# Fitting a minibinder to a charged helical surface

How does a small protein grip a surface crowded with arginine, lysine and glutamate? These side chains are flexible and comfortable in water, so a binder has to repay them for the water it displaces. That is the problem posed by this target, a helix-turn-helix domain protein from Actinomycetes.

Target sequence: MGLDIMSENAKSALKPVLVEFGRRIRARREELGLSQEAAAVSIGIHWTQLGKVERGQRSVRVENIVKIAAGLSTTPGALLDGISAHVGDNHGG

Starting minibinder, 84 residues: SPEKEEILRKYEILKPDMKEEALEAGVYAKNEEELRKIVRSVVKDYRDDLREYARKAGLEDFLDEVFRKAEEIVFEYVKRKLQQ

Structure prediction before any mutation:
Amino acid sequence: MGLDIMSENAKSALKPVLVEFGRRIRARREELGLSQEAAAVSIGIHWTQLGKVERGQRSVRVENIVKIAAGLSTTPGALLDGISAHVGDNHGG
Amino acid sequence: SPEKEEILRKYEILKPDMKEEALEAGVYAKNEEELRKIVRSVVKDYRDDLREYARKAGLEDFLDEVFRKAEEIVFEYVKRKLQQ
Repeated sequence: MGLDIMSENAKSALKPVLVEFGRRIRARREELGLSQEAAAVSIGIHWTQLGKVERGQRSVRVENIVKIAAGLSTTPGALLDGISAHVGDNHGG
Repeated sequence: SPEKEEILRKYEILKPDMKEEALEAGVYAKNEEELRKIVRSVVKDYRDDLREYARKAGLEDFLDEVFRKAEEIVFEYVKRKLQQ
């Protein structure tokens, strides 16, 4: 039985990023009036996986970020802009 | 109605994952009050998977009823598991 201190710290630092990313995806999908299943078809993934992304429970590879943005008629920038793993990024107002 | 049956079908698909997520998060609860808040938060996130479908079908009250019952089911499940 070993301690996984580094893994727990890394997960803690990334969770807010995943949560905000997922929130934006859910918000955009609902703005379009799409069920998860309809949006998942448009994106090309299974609806249960889209649910995990929207709830911040799954990190997403770059190619899937592009697919999600395209399927929701938006841009990767709209989904990612302003998200930071660190406090006080350079775009703070 | 067919729309209610669809909501229940999707709920049944989501329920194992919802229970697992609630258990994982519930490990960090310091008392029963905190555990119930954690469970409620997880269950709400899963309810919101179905929110747009339910809204378009006019079944938001039904969705809320299903997931209010789910909150109790999941809370009791997690509490029992953490006592083992």

All structures and effects here come from computation, with nothing measured at the bench. Each round makes a substitution in the working design, the best variant so far.

## Helix 2 and its neighbour

What happens when Tyr46→Phe removes a hydroxyl from the binder's helix 2? The predicted effect is strongly negative. Tyr46 lies against target Arg55 and hydrogen-bonds to it, whereas the variant cannot be placed reliably on the target. Phenylalanine keeps the ring, so the hydroxyl probably matters.

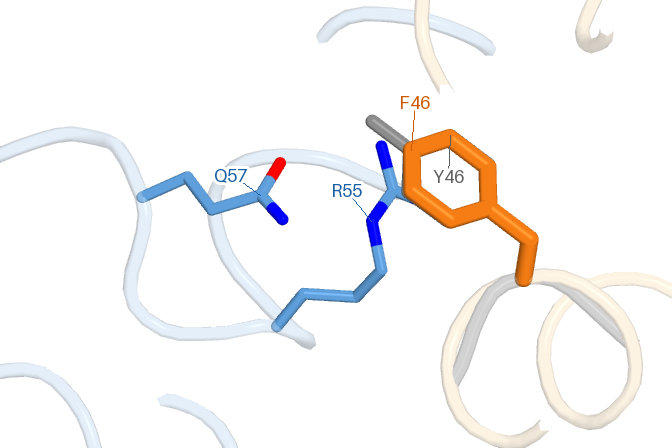
Tyr46→Phe overlaid on the earlier pose, with the old side chain gray, the new one orange, and target Arg55 and Gln57 blue. Throughout, dashed lines are the polar contacts of just the one model drawn; the text goes by what most predictions agree on, which may be fewer bonds.

Does Glu52→Gln, farther along the helix, make a difference? The predicted effect is about neutral, so Glu52 stays. Both side chains rest against target Gly33 and Leu34, suggesting that this contact does not need a charge.

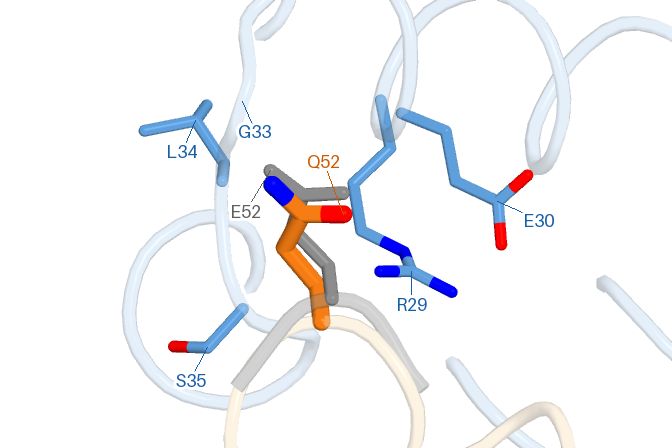
Glu52→Gln beside target Arg29, Glu30, Gly33, Leu34 and Ser35.

What about reversing a charge with Arg51→Glu? This variant is predicted to bind far more weakly. Arg51 forms a salt bridge with target Glu30, which a glutamate would probably repel, and no convincing complex emerges.

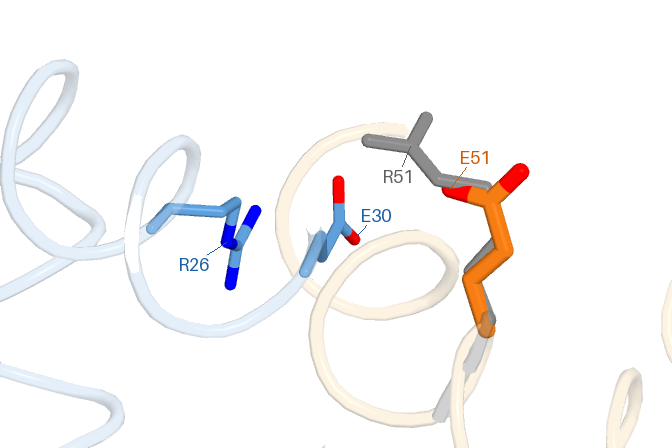
Arg51→Glu on the earlier pose, near target Arg26 and Glu30.

Over on helix 1, how does Glu6→His fare? Its predicted effect is large and negative. Glu6 sits near target Glu37, so removing a like charge might seem helpful, yet the binder's placement becomes uncertain. The contacts do not explain this result.

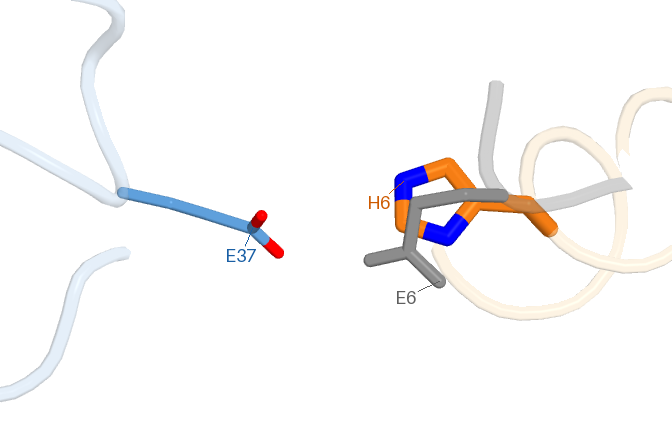
Glu6→His beside target Glu37.

## The middle of helix 2

What does an extra methylene do in Asp49→Glu? The design is predicted to bind much more weakly. Asp49 makes salt bridges with target Arg26 and Arg55 and hydrogen-bonds to target Gln36. Glutamate preserves the charge but yields no dependable binding geometry, which suggests that this network needs a particular reach.

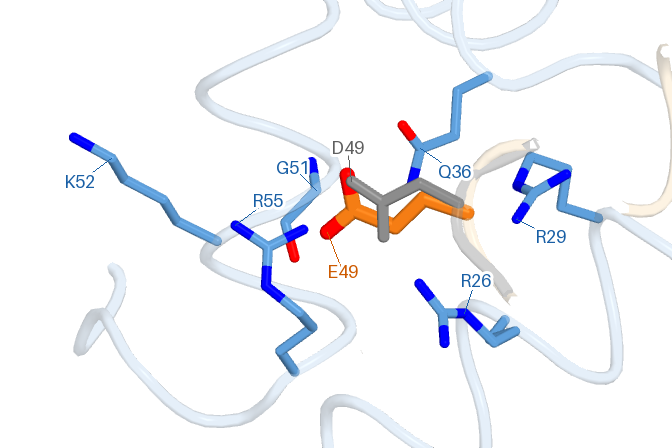
Asp49→Glu on the earlier pose, among target residues including Arg26, Gln36 and Arg55.

How does the smaller, polar side chain of Tyr46→Asn compare? The predicted effect is strongly negative. With no trustworthy complex to inspect, a reasonable inference is that asparagine is too short to reproduce tyrosine's packing and hydrogen bond with target Arg55.

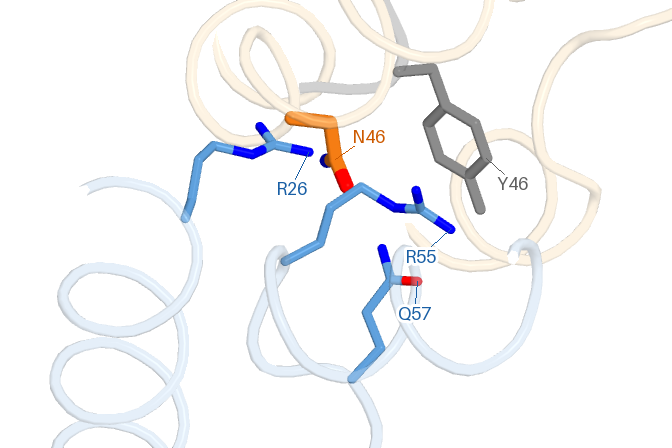
Tyr46→Asn on the earlier pose, near target Arg26, Arg55 and Gln57.

What if Arg51→Gln makes position 51 neutral? This design is predicted to bind far more weakly. Glutamine cannot form the salt bridge to target Glu30, and the binding mode is unresolved. Repulsion alone therefore seems insufficient to explain Arg51→Glu: losing the arginine is probably costly in itself.

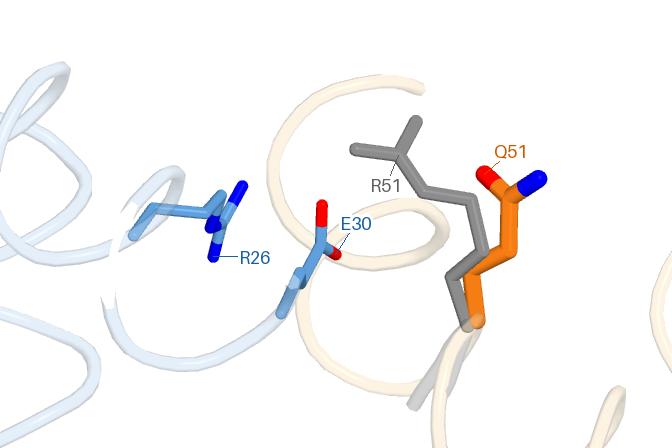
Arg51→Gln on the earlier pose, with target Arg26 and Glu30.

And shortening the adjacent acid with Glu52→Asp? The predicted effect is sharply negative. Glutamate leans on target Gly33 and Leu34, while the aspartate variant has no clear placement. Since glutamine is tolerated, shape appears to matter more than keeping the charge.

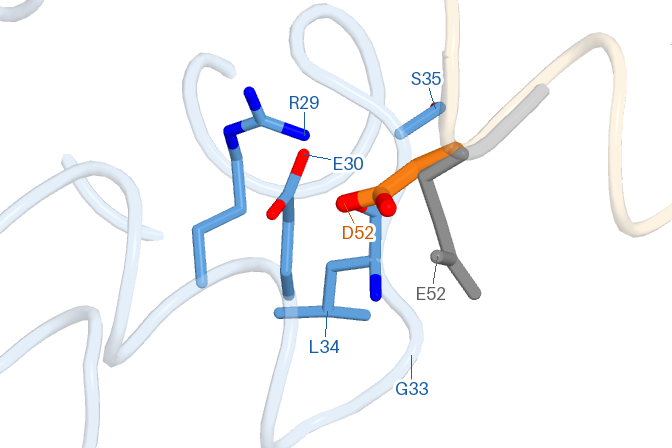
Glu52→Asp on the earlier pose, near target Arg29, Glu30, Gly33, Leu34 and Ser35.

What follows when Asp49→Gly removes a side chain altogether? Binding is predicted to be much weaker. Nothing remains at this position to pair with target Arg26 and Arg55, and the complex cannot be modelled with confidence. Glycine may also loosen the helix. The starting sequence is still the working design.

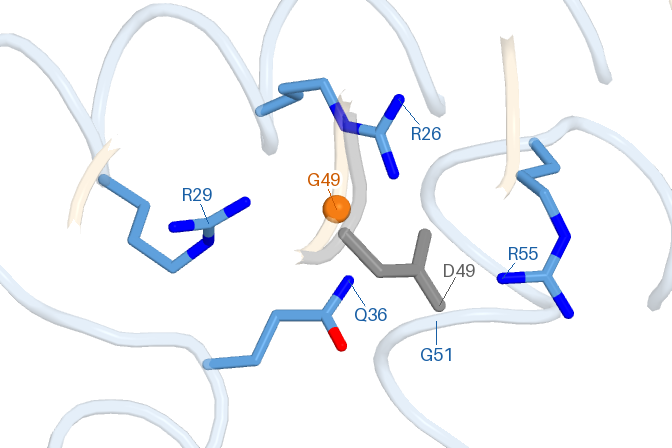
Asp49→Gly on the earlier pose, with target residues including Arg26, Gln36 and Arg55.

## Positions 25 and 45

How does the design respond to a bulky ring on helix 1, Ala25→Tyr? It is predicted to bind far more tightly, and Tyr25 joins the working design. Alanine makes no consistent contact, but tyrosine packs against target Ala10, Lys11 and Leu14.

Its neighbours engage too. Binder Glu21 and Glu24 gain salt bridges to target Lys11 and Lys15, respectively, and binder Tyr28 settles against target Leu14. The ring plausibly covers nonpolar surface, including the lysine's hydrocarbon stem, and helps bring the surrounding charges into register.

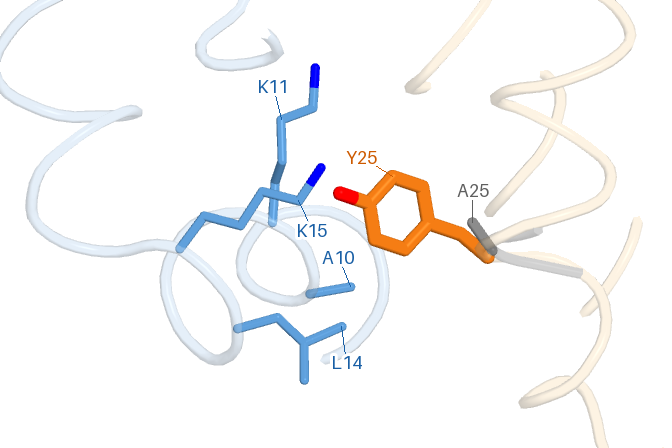
Ala25→Tyr, with the old binder overlaid on the new pose, beside target Ala10, Lys11, Leu14 and Lys15.

Back on helix 2, what comes of Asp45→Ser? The predicted effect is strongly negative, so Asp45 stays. Serine keeps the backbone hydrogen bond to target Arg26 and the packing against target Arg55, but loses aspartate's salt bridges to target Lys11 and Arg26. The bridges from binder Glu21 and Glu24 also vanish, as does Tyr25's contact with target Lys11. Asp45 may hold that lysine in place for the whole patch.

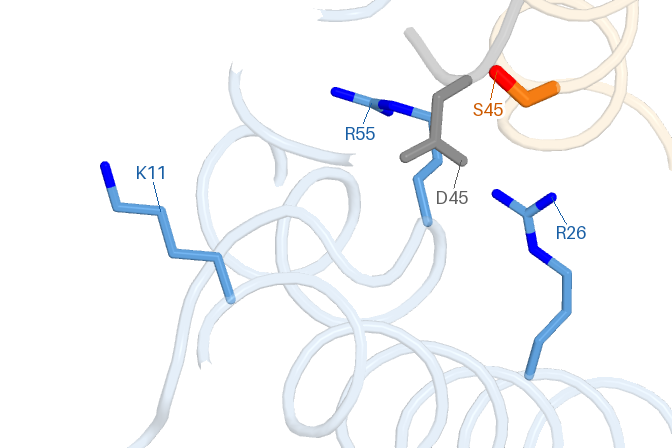
Asp45→Ser with target Lys11, Arg26 and Arg55.

## Along helix 2, from position 41 to 56

Does exchanging one positive residue for another, Lys56→Arg, matter? The predicted effect is positive, and Arg56 is carried forward. Lysine touches target Gly33 and hydrogen-bonds to its backbone, whereas arginine only grazes it. Meanwhile, binder Glu52 trades contact with target Glu30 for target Ser35. Separating those acids might help, but the contacts offer no clear explanation.

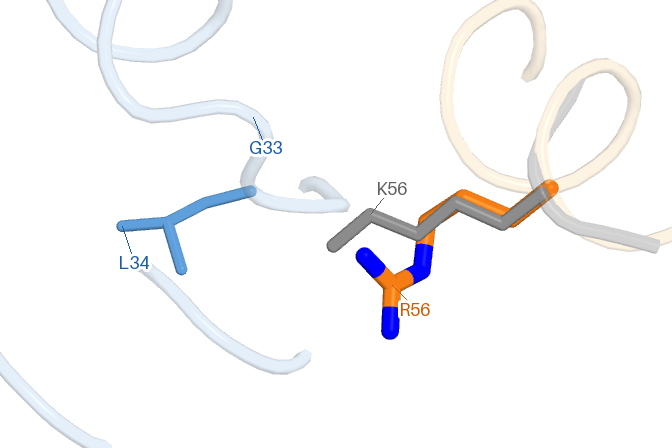
Lys56→Arg beside target Gly33 and Leu34.

With Tyr25 and Arg56 in the binder, how does Glu52→Asp behave? It is predicted to bind much more weakly than the working design. Packing against target Gly33, Leu34 and Ser35 gives way to a salt bridge with target Arg29, and the carboxylate sits close to target Glu30. The new bridge apparently cannot pay for the lost packing and the nearby like charge.

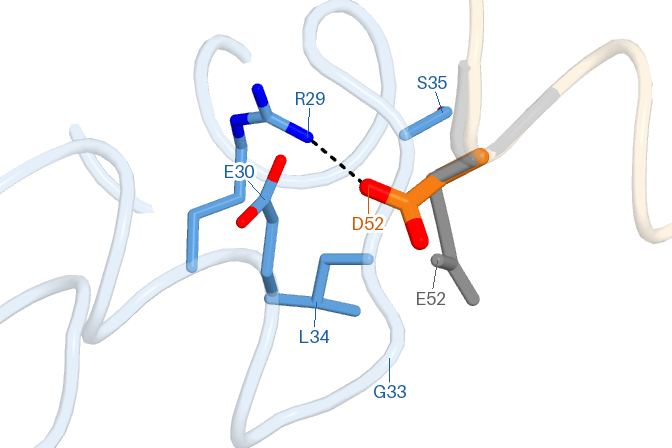
Glu52→Asp among target Arg29, Glu30, Gly33, Leu34 and Ser35.

What does a larger residue do in Ser41→Tyr? The predicted effect is heavily negative. Serine only brushes target Glu8 and Asn9, and the tyrosine variant finds no reliable fit. There may simply be too little room for a ring, so a lightly engaged position need not mark an empty pocket.

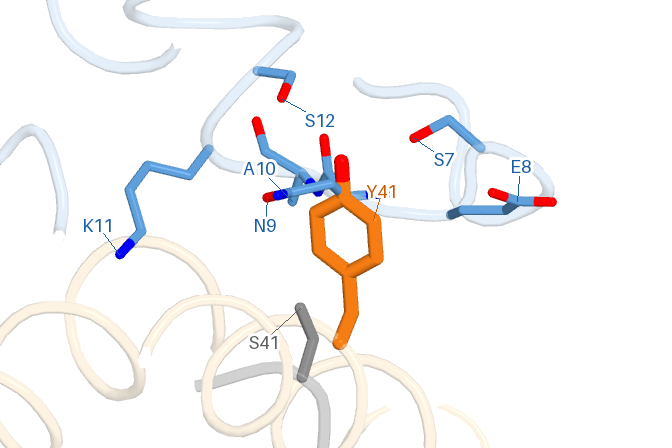
Ser41→Tyr on the earlier pose, along the target stretch from Ser7 to Ser12.

How about introducing an acid with Tyr46→Glu? The variant is predicted to bind far more weakly. In the working design, Tyr46 packs against target Arg55 and hydrogen-bonds to both it and target Gln57. Glutamate could in principle pair with the arginine, but no credible complex results. Taken with phenylalanine and asparagine, this suggests that the site wants ring and hydroxyl together.

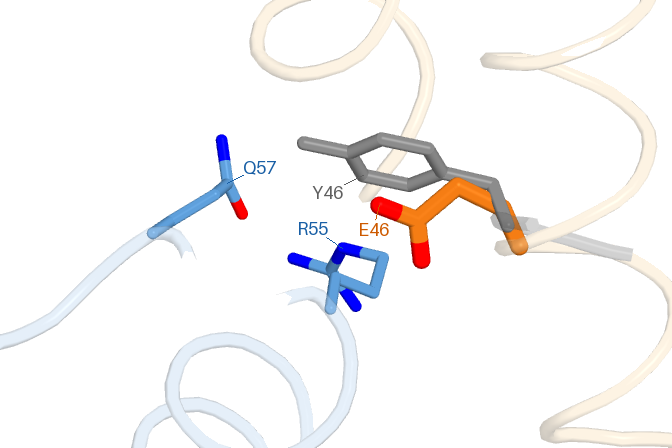
Tyr46→Glu on the earlier pose, near target Arg55 and Gln57.

Where does a branched, nonpolar residue, Glu52→Val, leave the design? It is predicted to bind more tightly, and the substitution is kept. Valine retains the packing against target Gly33, Leu34 and Ser35 and adds target Glu30. Elsewhere, binder Ser41 gains a hydrogen bond to the backbone of target Glu8. Since valine is short too, aspartate's problem is probably less its length than its charge, held close to the helix beside target Glu30.

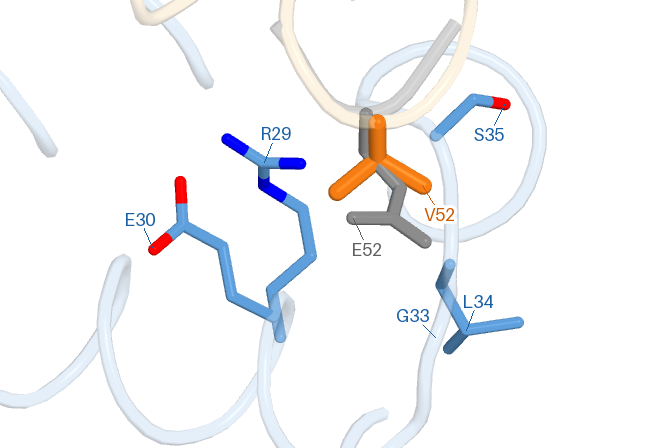
Glu52→Val among target Arg29, Glu30, Gly33, Leu34 and Ser35.

## The whole interface

The best design overall combines Ala25→Tyr, Lys56→Arg and Glu52→Val. Its interface is modelled with confidence, and it is predicted to bind far more tightly than the start.

Final sequence: SPEKEEILRKYEILKPDMKEEALEYGVYAKNEEELRKIVRSVVKDYRDDLRVYARRAGLEDFLDEVFRKAEEIVFEYVKRKLQQ

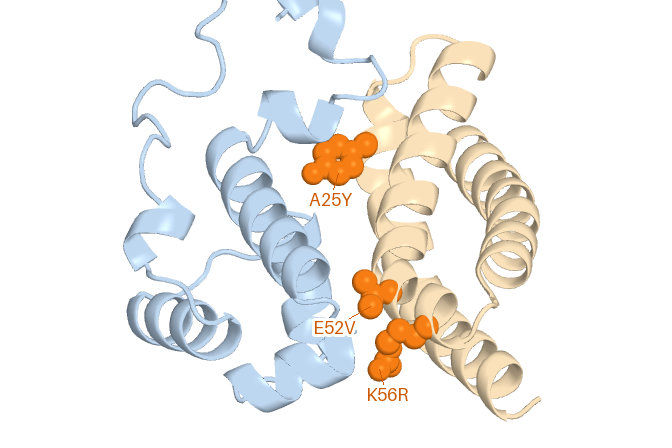
The final complex, with the target pale blue, the binder pale orange and the side chains that differ from the start as orange spheres.

The predictions favor a closely matched polar core on binder helix 2: Asp45 for target Lys11 and Arg26, Asp49 for target Arg26 and Arg55, Arg51 for target Glu30, and Tyr46 against target Arg55. Beside this core, they prefer compact, nonpolar valine at position 52 and, for unclear reasons, arginine at 56.

On helix 1, they favor tyrosine at position 25 against target Ala10, Lys11 and Leu14, with nearby glutamates pairing with the target's lysines. Binder Lys10, Ile13 and Leu14 cover target Trp47, though no round tests them.

The binder changes to avoid, according to these predictions, are removing the core charges, lengthening Asp49, giving up the ring or hydroxyl of Tyr46, and placing aspartate at 52, tyrosine at 41 or histidine at 6. This target appears to want complementary charges at the proper reach, supported by nonpolar packing on either side.